Client: The target is a DUF3168 domain-containing protein: MTPVAEVAVEILPKIFPELVDSPFFGYIVPDRYKSLEEVPYFKIESVGDTNGSHGSNKYHTRSYRIQVMAFIDLNKTDIEDITDRLDRGLETADFFQVYGEDRPHSENEKIQVLTRQYTTTRRK

The starting minibinder is: QLEKLKRKEEKDEEGTIYIFLYDENGKLVYAAVSLAENPNEEPTEFYVLSAEKFNKLLKGEADPDEVFKKYPEKVKEKFLQMVEKKKQ

Here is the predicted structure of the unmutated complex.
Amino acid sequence: MTPVAEVAVEILPKIFPELVDSPFFGYIVPDRYKSLEEVPYFKIESVGDTNGSHGSNKYHTRSYRIQVMAFIDLNKTDIEDITDRLDRGLETADFFQVYGEDRPHSENEKIQVLTRQYTTTRRK
Amino acid sequence: QLEKLKRKEEKDEEGTIYIFLYDENGKLVYAAVSLAENPNEEPTEFYVLSAEKFNKLLKGEADPDEVFKKYPEKVKEKFLQMVEKKKQ
């Protein structure tokens, strides 16, 4: 299971059990989810990976960088609560934040988009 | 620290990955499907269903139209295939 898939189907459902049975923990957000009726939801994607190498040693590590975007309605959802739960939950799963920003959605200003990037290191 | 779940995965000919997640006692916690645009590509969409709703579907105790009311029709079909295969 890729780190992206692991975050989508195991880690995020454990952090946000109230969102299990949500219709969408997607990598790609279809246009129909731009309305406020479909929030909250998450978009998870890979933004890169790199290999760690030890020369002649056959043990290699690989560093993964993922992006997690949370799409939320500020009138219905406590952004601090979501942010705190996301960061703590991903950290306990060995995903460490390296970037974060919050911005209004470019196509619907009532939707706030929390963008966070995390790294994890896996043994190959 | 998050409790690590046991995973069981199966893939169909369309590239859909069916994922069962179990606790350490073998109890189902989540059922999930991942969808790829093409069978040889990485999945681009992920959907999760609670063990409660999945088990009700297995027992014939839930209306699929109500369970999957908010899911895309293709995803509903994949979960129902997952349920049928589990019955066998």

Consultant: Every structure and binding outcome discussed here is computed, not measured.

Client: The first round swaps T to L at position 44 of the binder, which rests against the target's Y27 and I28 and pairs with their backbone.

Consultant: The swap is predicted to be harmless, but isn't kept. L44 touches the same residues and pairs with target G26 and Y27. Backbone pairing probably tolerates either side chain.

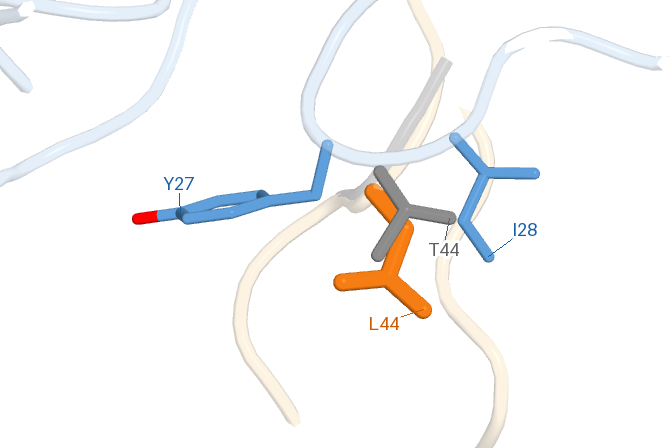
T to L at position 44 near target Y27 and I28, with the old side chain gray, the new orange and target residues blue. Only one of the repeated predictions is pictured each time, with dashes for its possible hydrogen bonds; only those that persist from model to model count as bonds in the text.

Client: What about Y to D at position 30? The tyrosine touches target P13 and V20 and hydrogen-bonds to P13's backbone.

Consultant: Predicted binding is far weaker than for the parent, our best design so far. No reliable pose emerges, perhaps because this nonpolar patch disfavors a charge.

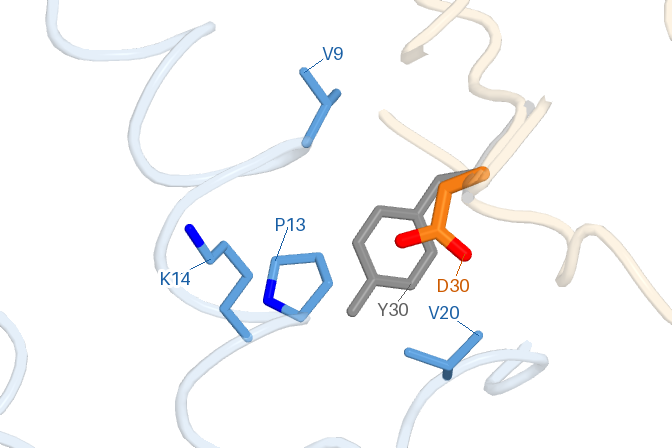
Y to D at position 30, overlaid on the parent's pose, near target P13 and V20.

Client: And V to R at position 48 with P to Q at position 72? The valine contacts target V9, P13 and V20; the proline grazes R32 and Y33.

Consultant: The pair is predicted to be very harmful, leaving the binder's placement uncertain. Burying arginine is a plausible cause, though neither swap is isolated.

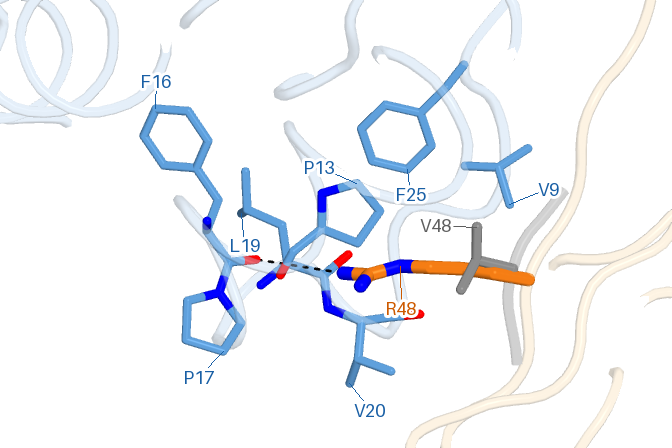
V to R at position 48 near target V9, P13 and V20.

Client: Next are L to R at position 21, against target E10, and Y to L at position 30, against P13 and V20.

Consultant: The modelled interface deteriorates. Binder R21 only brushes the target, L30 keeps P13 without the hydrogen bond, and L5 loses its backbone bond to target E10. Either swap could loosen the fit.

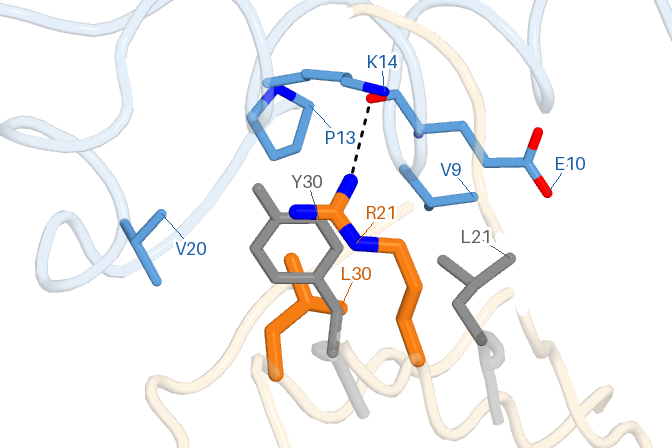
L to R at position 21 and Y to L at position 30 near target E10 and P13.

Client: What if that E10 contact alone changes, with L to T at position 21?

Consultant: This is predicted to bind worse. T21 makes no lasting contact, and binder L5 loses the same bond. Threonine may be too short to reach.

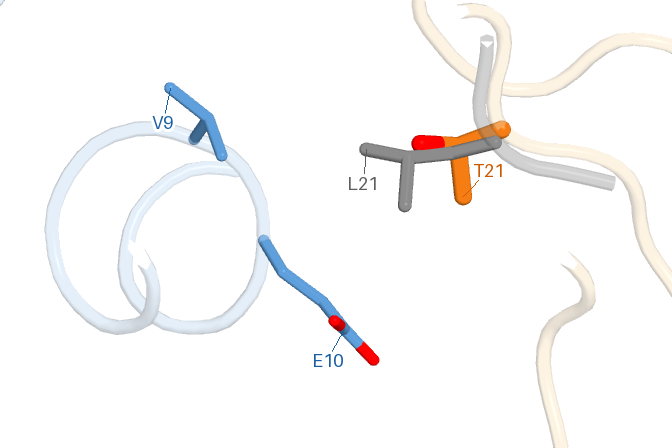
L to T at position 21 near target V9 and E10.

Client: How about R to E at position 7? The arginine touches target M1 and forms a salt bridge with E10.

Consultant: It is predicted to bind more tightly and becomes the parent. E7 still touches M1 and hydrogen-bonds to its backbone, where the positive amino terminus may favor an acid. Binder L2 gains target T92, while binder K53 loses its salt bridge to D21.

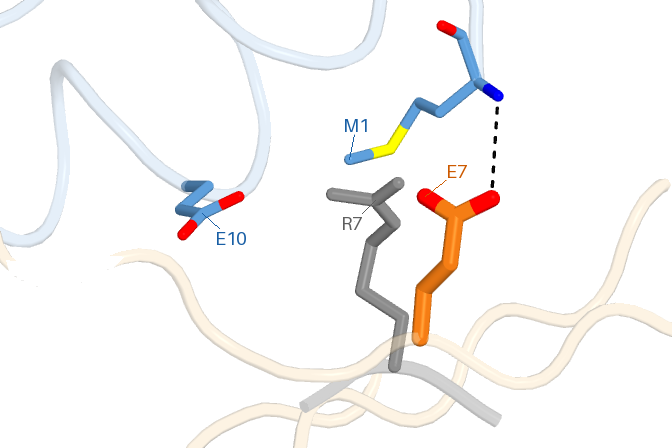
R to E at position 7 near target M1 and E10.

Client: Then E to R at position 7, beside target M1, comes with K to N at position 70, which touches target P23.

Consultant: Together they are predicted to impair binding severely. R7 lacks the M1 hydrogen bond, N70's backbone bonds to target R32 and Y33, and binder L21 leaves E10. Undoing the previous swap probably contributes.

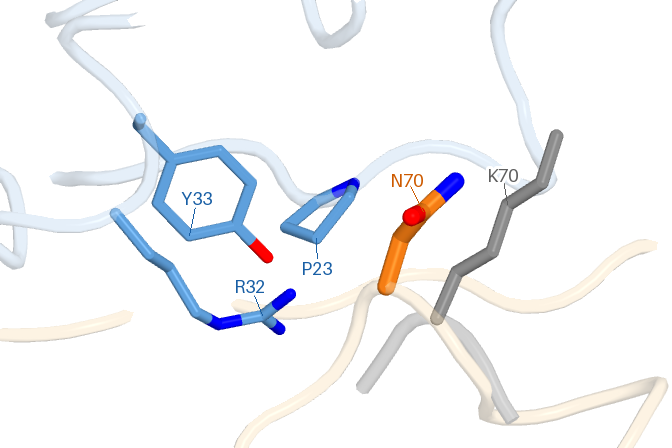
K to N at position 70 near target P23, R32 and Y33.

Client: What of E to G at position 9, which grazes target M1, plus L to E at position 21, which lies against target V9 and E10?

Consultant: Binding is predicted to be much worse, with no dependable pose. Glycine could loosen the binder's strand, and E21 could repel the target's E10.

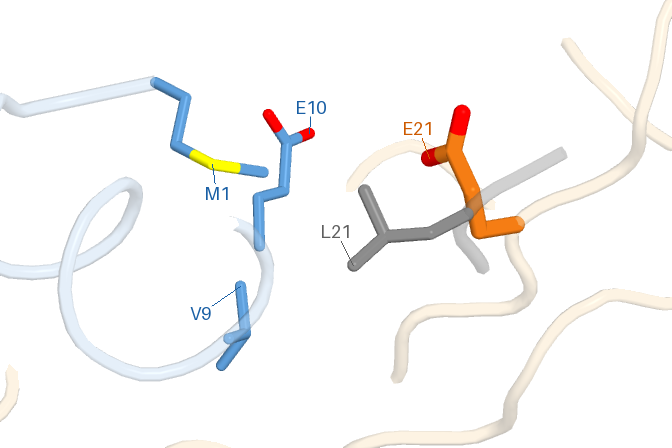
L to E at position 21 near target V9 and E10.

Client: And K to N at position 70 by itself, changing the contact with target P23?

Consultant: Predicted binding is about unchanged, so the parent stays. N70's backbone again bonds to target R32 and Y33. This suggests the earlier pair's loss depends on restoring arginine.

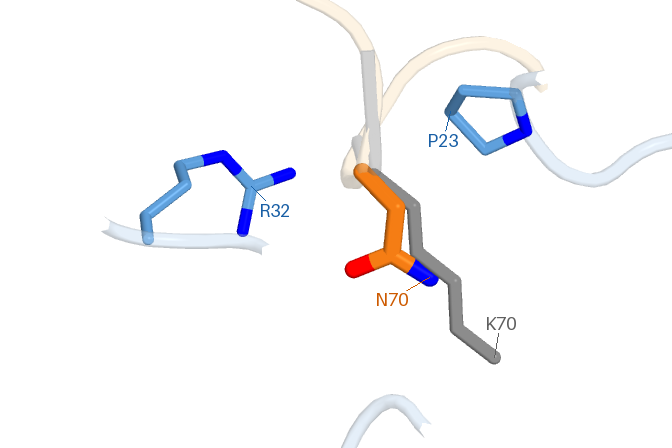
K to N at position 70 near target P23 and R32.

Client: Now take E to W at position 9, at the edge of target M1, and F to Q at position 46, nestled among target V4, A5, A8, V9 and G26.

Consultant: The design is predicted to bind far more weakly and has no convincing placement. Polar glutamine probably suits that greasy patch poorly, though tryptophan may contribute.

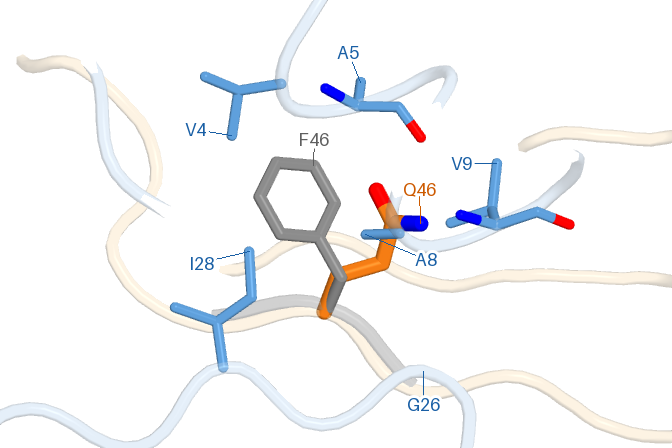
F to Q at position 46, overlaid on the parent's pose, near target V4, A5, A8 and V9.

Client: What about Y to N at position 30, against target P13 and V20, with F to L at position 46, in that same greasy patch?

Consultant: The modelled interface improves greatly, and both swaps carry forward. N30 hydrogen-bonds to target V9's backbone. L46 touches target V4, A5, G26 and Y27 and pairs with G26's backbone. Binder E9, P43 and E45 gain contacts with M1, Y27 and I28, respectively, although binder L5, V48 and S50 lose some. Smaller side chains may let the binder's sheet settle differently, but neither swap earns the credit alone.

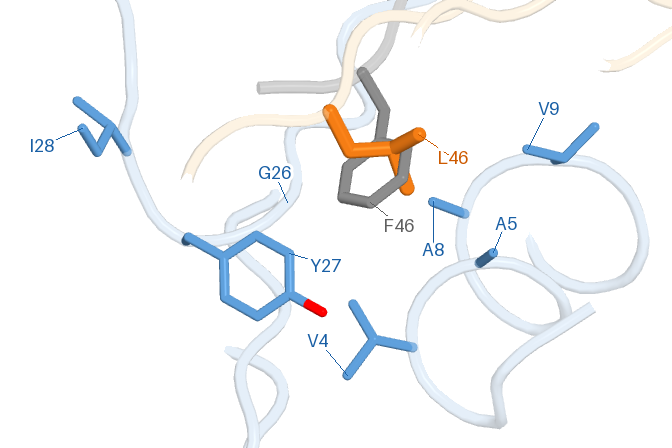
F to L at position 46 near target V4, A5, G26 and Y27.

Client: Next, L to F at position 46, which holds those contacts, joins V to T at position 48, now against target A8, V9 and S22.

Consultant: These are predicted to be very harmful. F46 keeps the G26 pairing and T48 bonds to S22's backbone, but binder A32 loses target V9. Added bulk or polarity may disturb the packing.

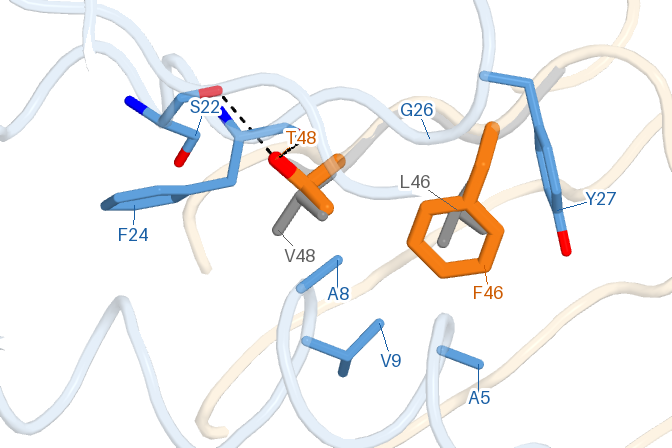
L to F at position 46 and V to T at position 48 near target A8, V9, S22 and G26.

Client: And V to W at position 48, at the same spot on target A8, V9 and S22?

Consultant: It is predicted to bind far worse, without a trustworthy pose. The large ring probably lacks room.

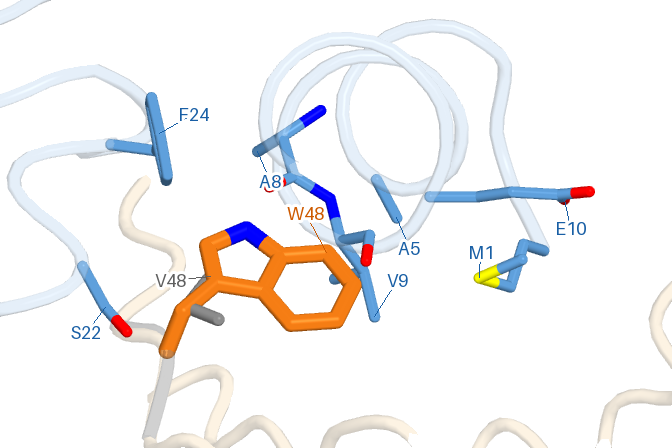
V to W at position 48, overlaid on the parent's pose, near target A8, V9 and S22.

Client: How do A to V at position 32 and E to V at position 45 fare? The old residues touch target V9 and I28, respectively.

Consultant: Predicted binding is much weaker, and the pose is unresolved. Crowding at V9 or losing the glutamate could be responsible.

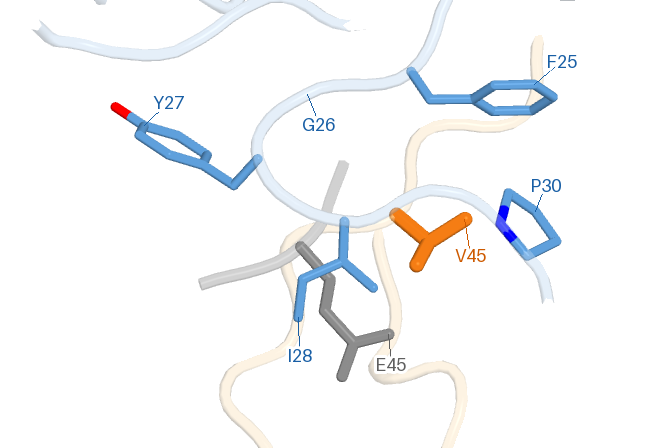
E to V at position 45 near target Y27 and I28.

Client: What about L to H at position 5, which leans on target E10?

Consultant: The modelled interface holds level, and the parent stays. H5 keeps the contact and adds a hydrogen bond to E10, which may merely replace one with water.

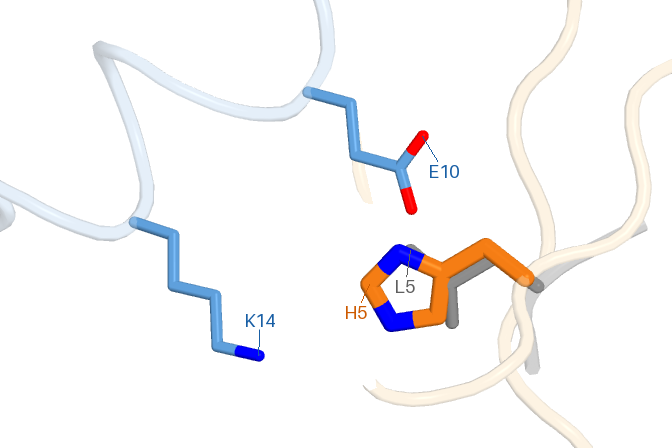
L to H at position 5 near target E10 and K14.

Client: Consider E to W at position 3, which skims target K14, and K to W at position 69, whose backbone bonds to target R32.

Consultant: The pair is predicted to be harmless, but isn't adopted. Both contacts persist, and W69 also lies against target R32 and L36. Extra packing by this loop apparently adds little.

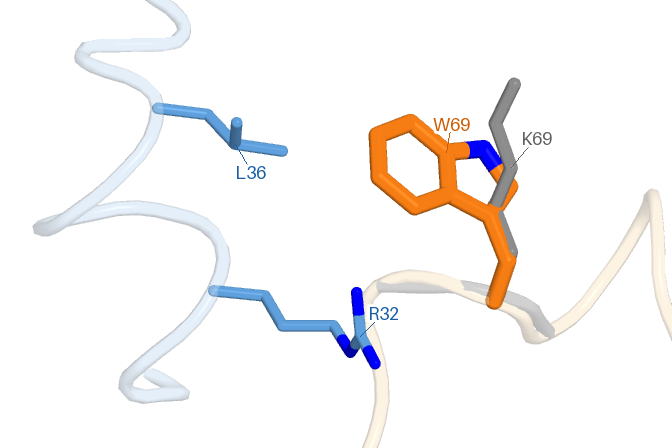
K to W at position 69 near target R32 and L36.

Client: And E to W at position 45, against target I28?

Consultant: That is predicted to impair binding greatly, with no credible pose. Bulk may disrupt the neighboring strand pairing, but the contacts don't establish why.

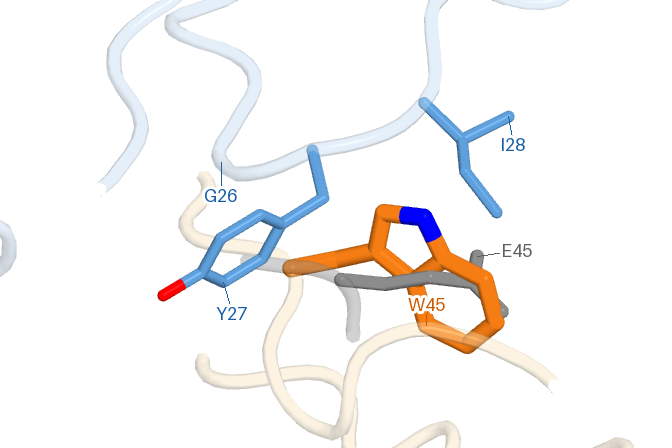
E to W at position 45 near target G26, Y27 and I28.

Client: What about L to I at position 2, which touches target K14?

Consultant: Predicted binding is about the same, so the parent remains. I2 has no consistent contact, suggesting this one is dispensable.

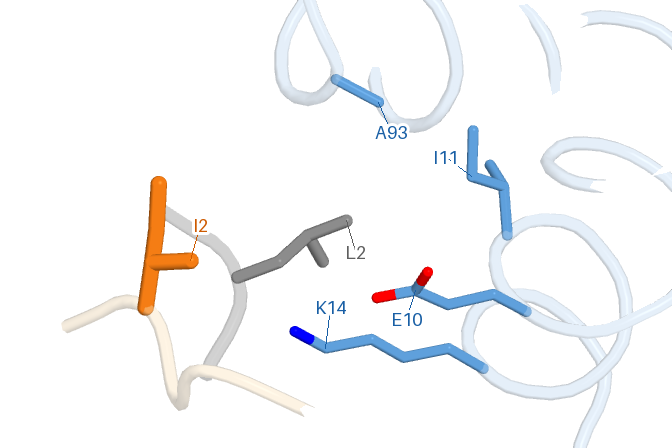
L to I at position 2 near target K14.

Client: Then come L to F at position 46, on target V4, A5, G26 and Y27, and K to N at position 70, now touching target Y33 and salt-bridged to E38.

Consultant: The modelled interface deteriorates sharply. F46 lacks the G26 backbone pairing, and N70 only grazes the target. Binder E9, N30 and P43 lose contacts, while binder K4 approaches both target E6 and the like-charged R122. Both rounds restoring phenylalanine suggest leucine fits better, but neither isolates it, and the lost salt bridge may matter.

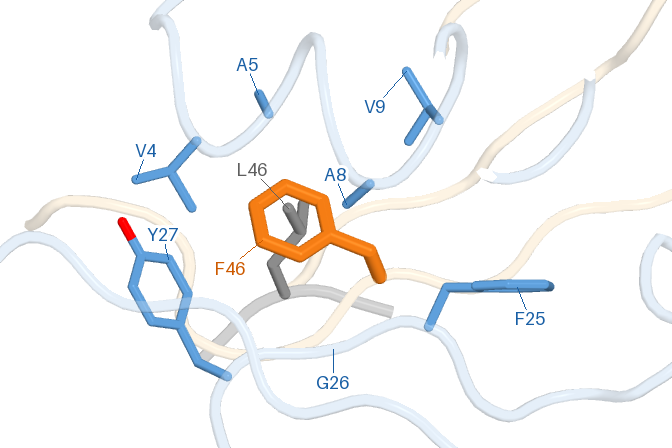
L to F at position 46 near target V4, A5, V9 and G26.

Client: Which design comes out best?

Consultant: The one with R to E at position 7, Y to N at position 30 and F to L at position 46. It has a confidently modelled interface and is predicted to bind far more tightly than the start: QLEKLKEKEEKDEEGTIYIFLYDENGKLVNAAVSLAENPNEEPTELYVLSAEKFNKLLKGEADPDEVFKKYPEKVKEKFLQMVEKKKQ

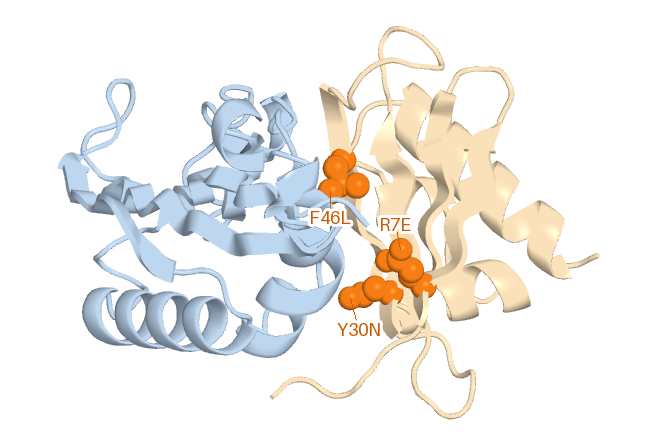
The final complex, with the target pale blue, the binder pale orange and changed side chains as orange spheres.

Client: What does this target want from a binder?

Consultant: The predictions favor modest nonpolar side chains against the target helix running through V4 to E10: leucine at binder positions 21 and 46, valine at 48 and probably alanine at 32. They also favor hydrogen bonds to the target's backbone, from glutamate at 7 to M1 and, as a combination, from asparagine at 30 to V9 and the backbone of 46 to G26. Glutamate at 45, beside target I28, seems worth keeping.

They disfavor tryptophan at 45 or 48, aspartate at 30 and threonine at 21. Paired swaps also caution against charge at 21 and polar side chains at 46 or 48. Binder loop positions 2, 3, 5 and 69 tolerate the swaps tried, without predicted gain.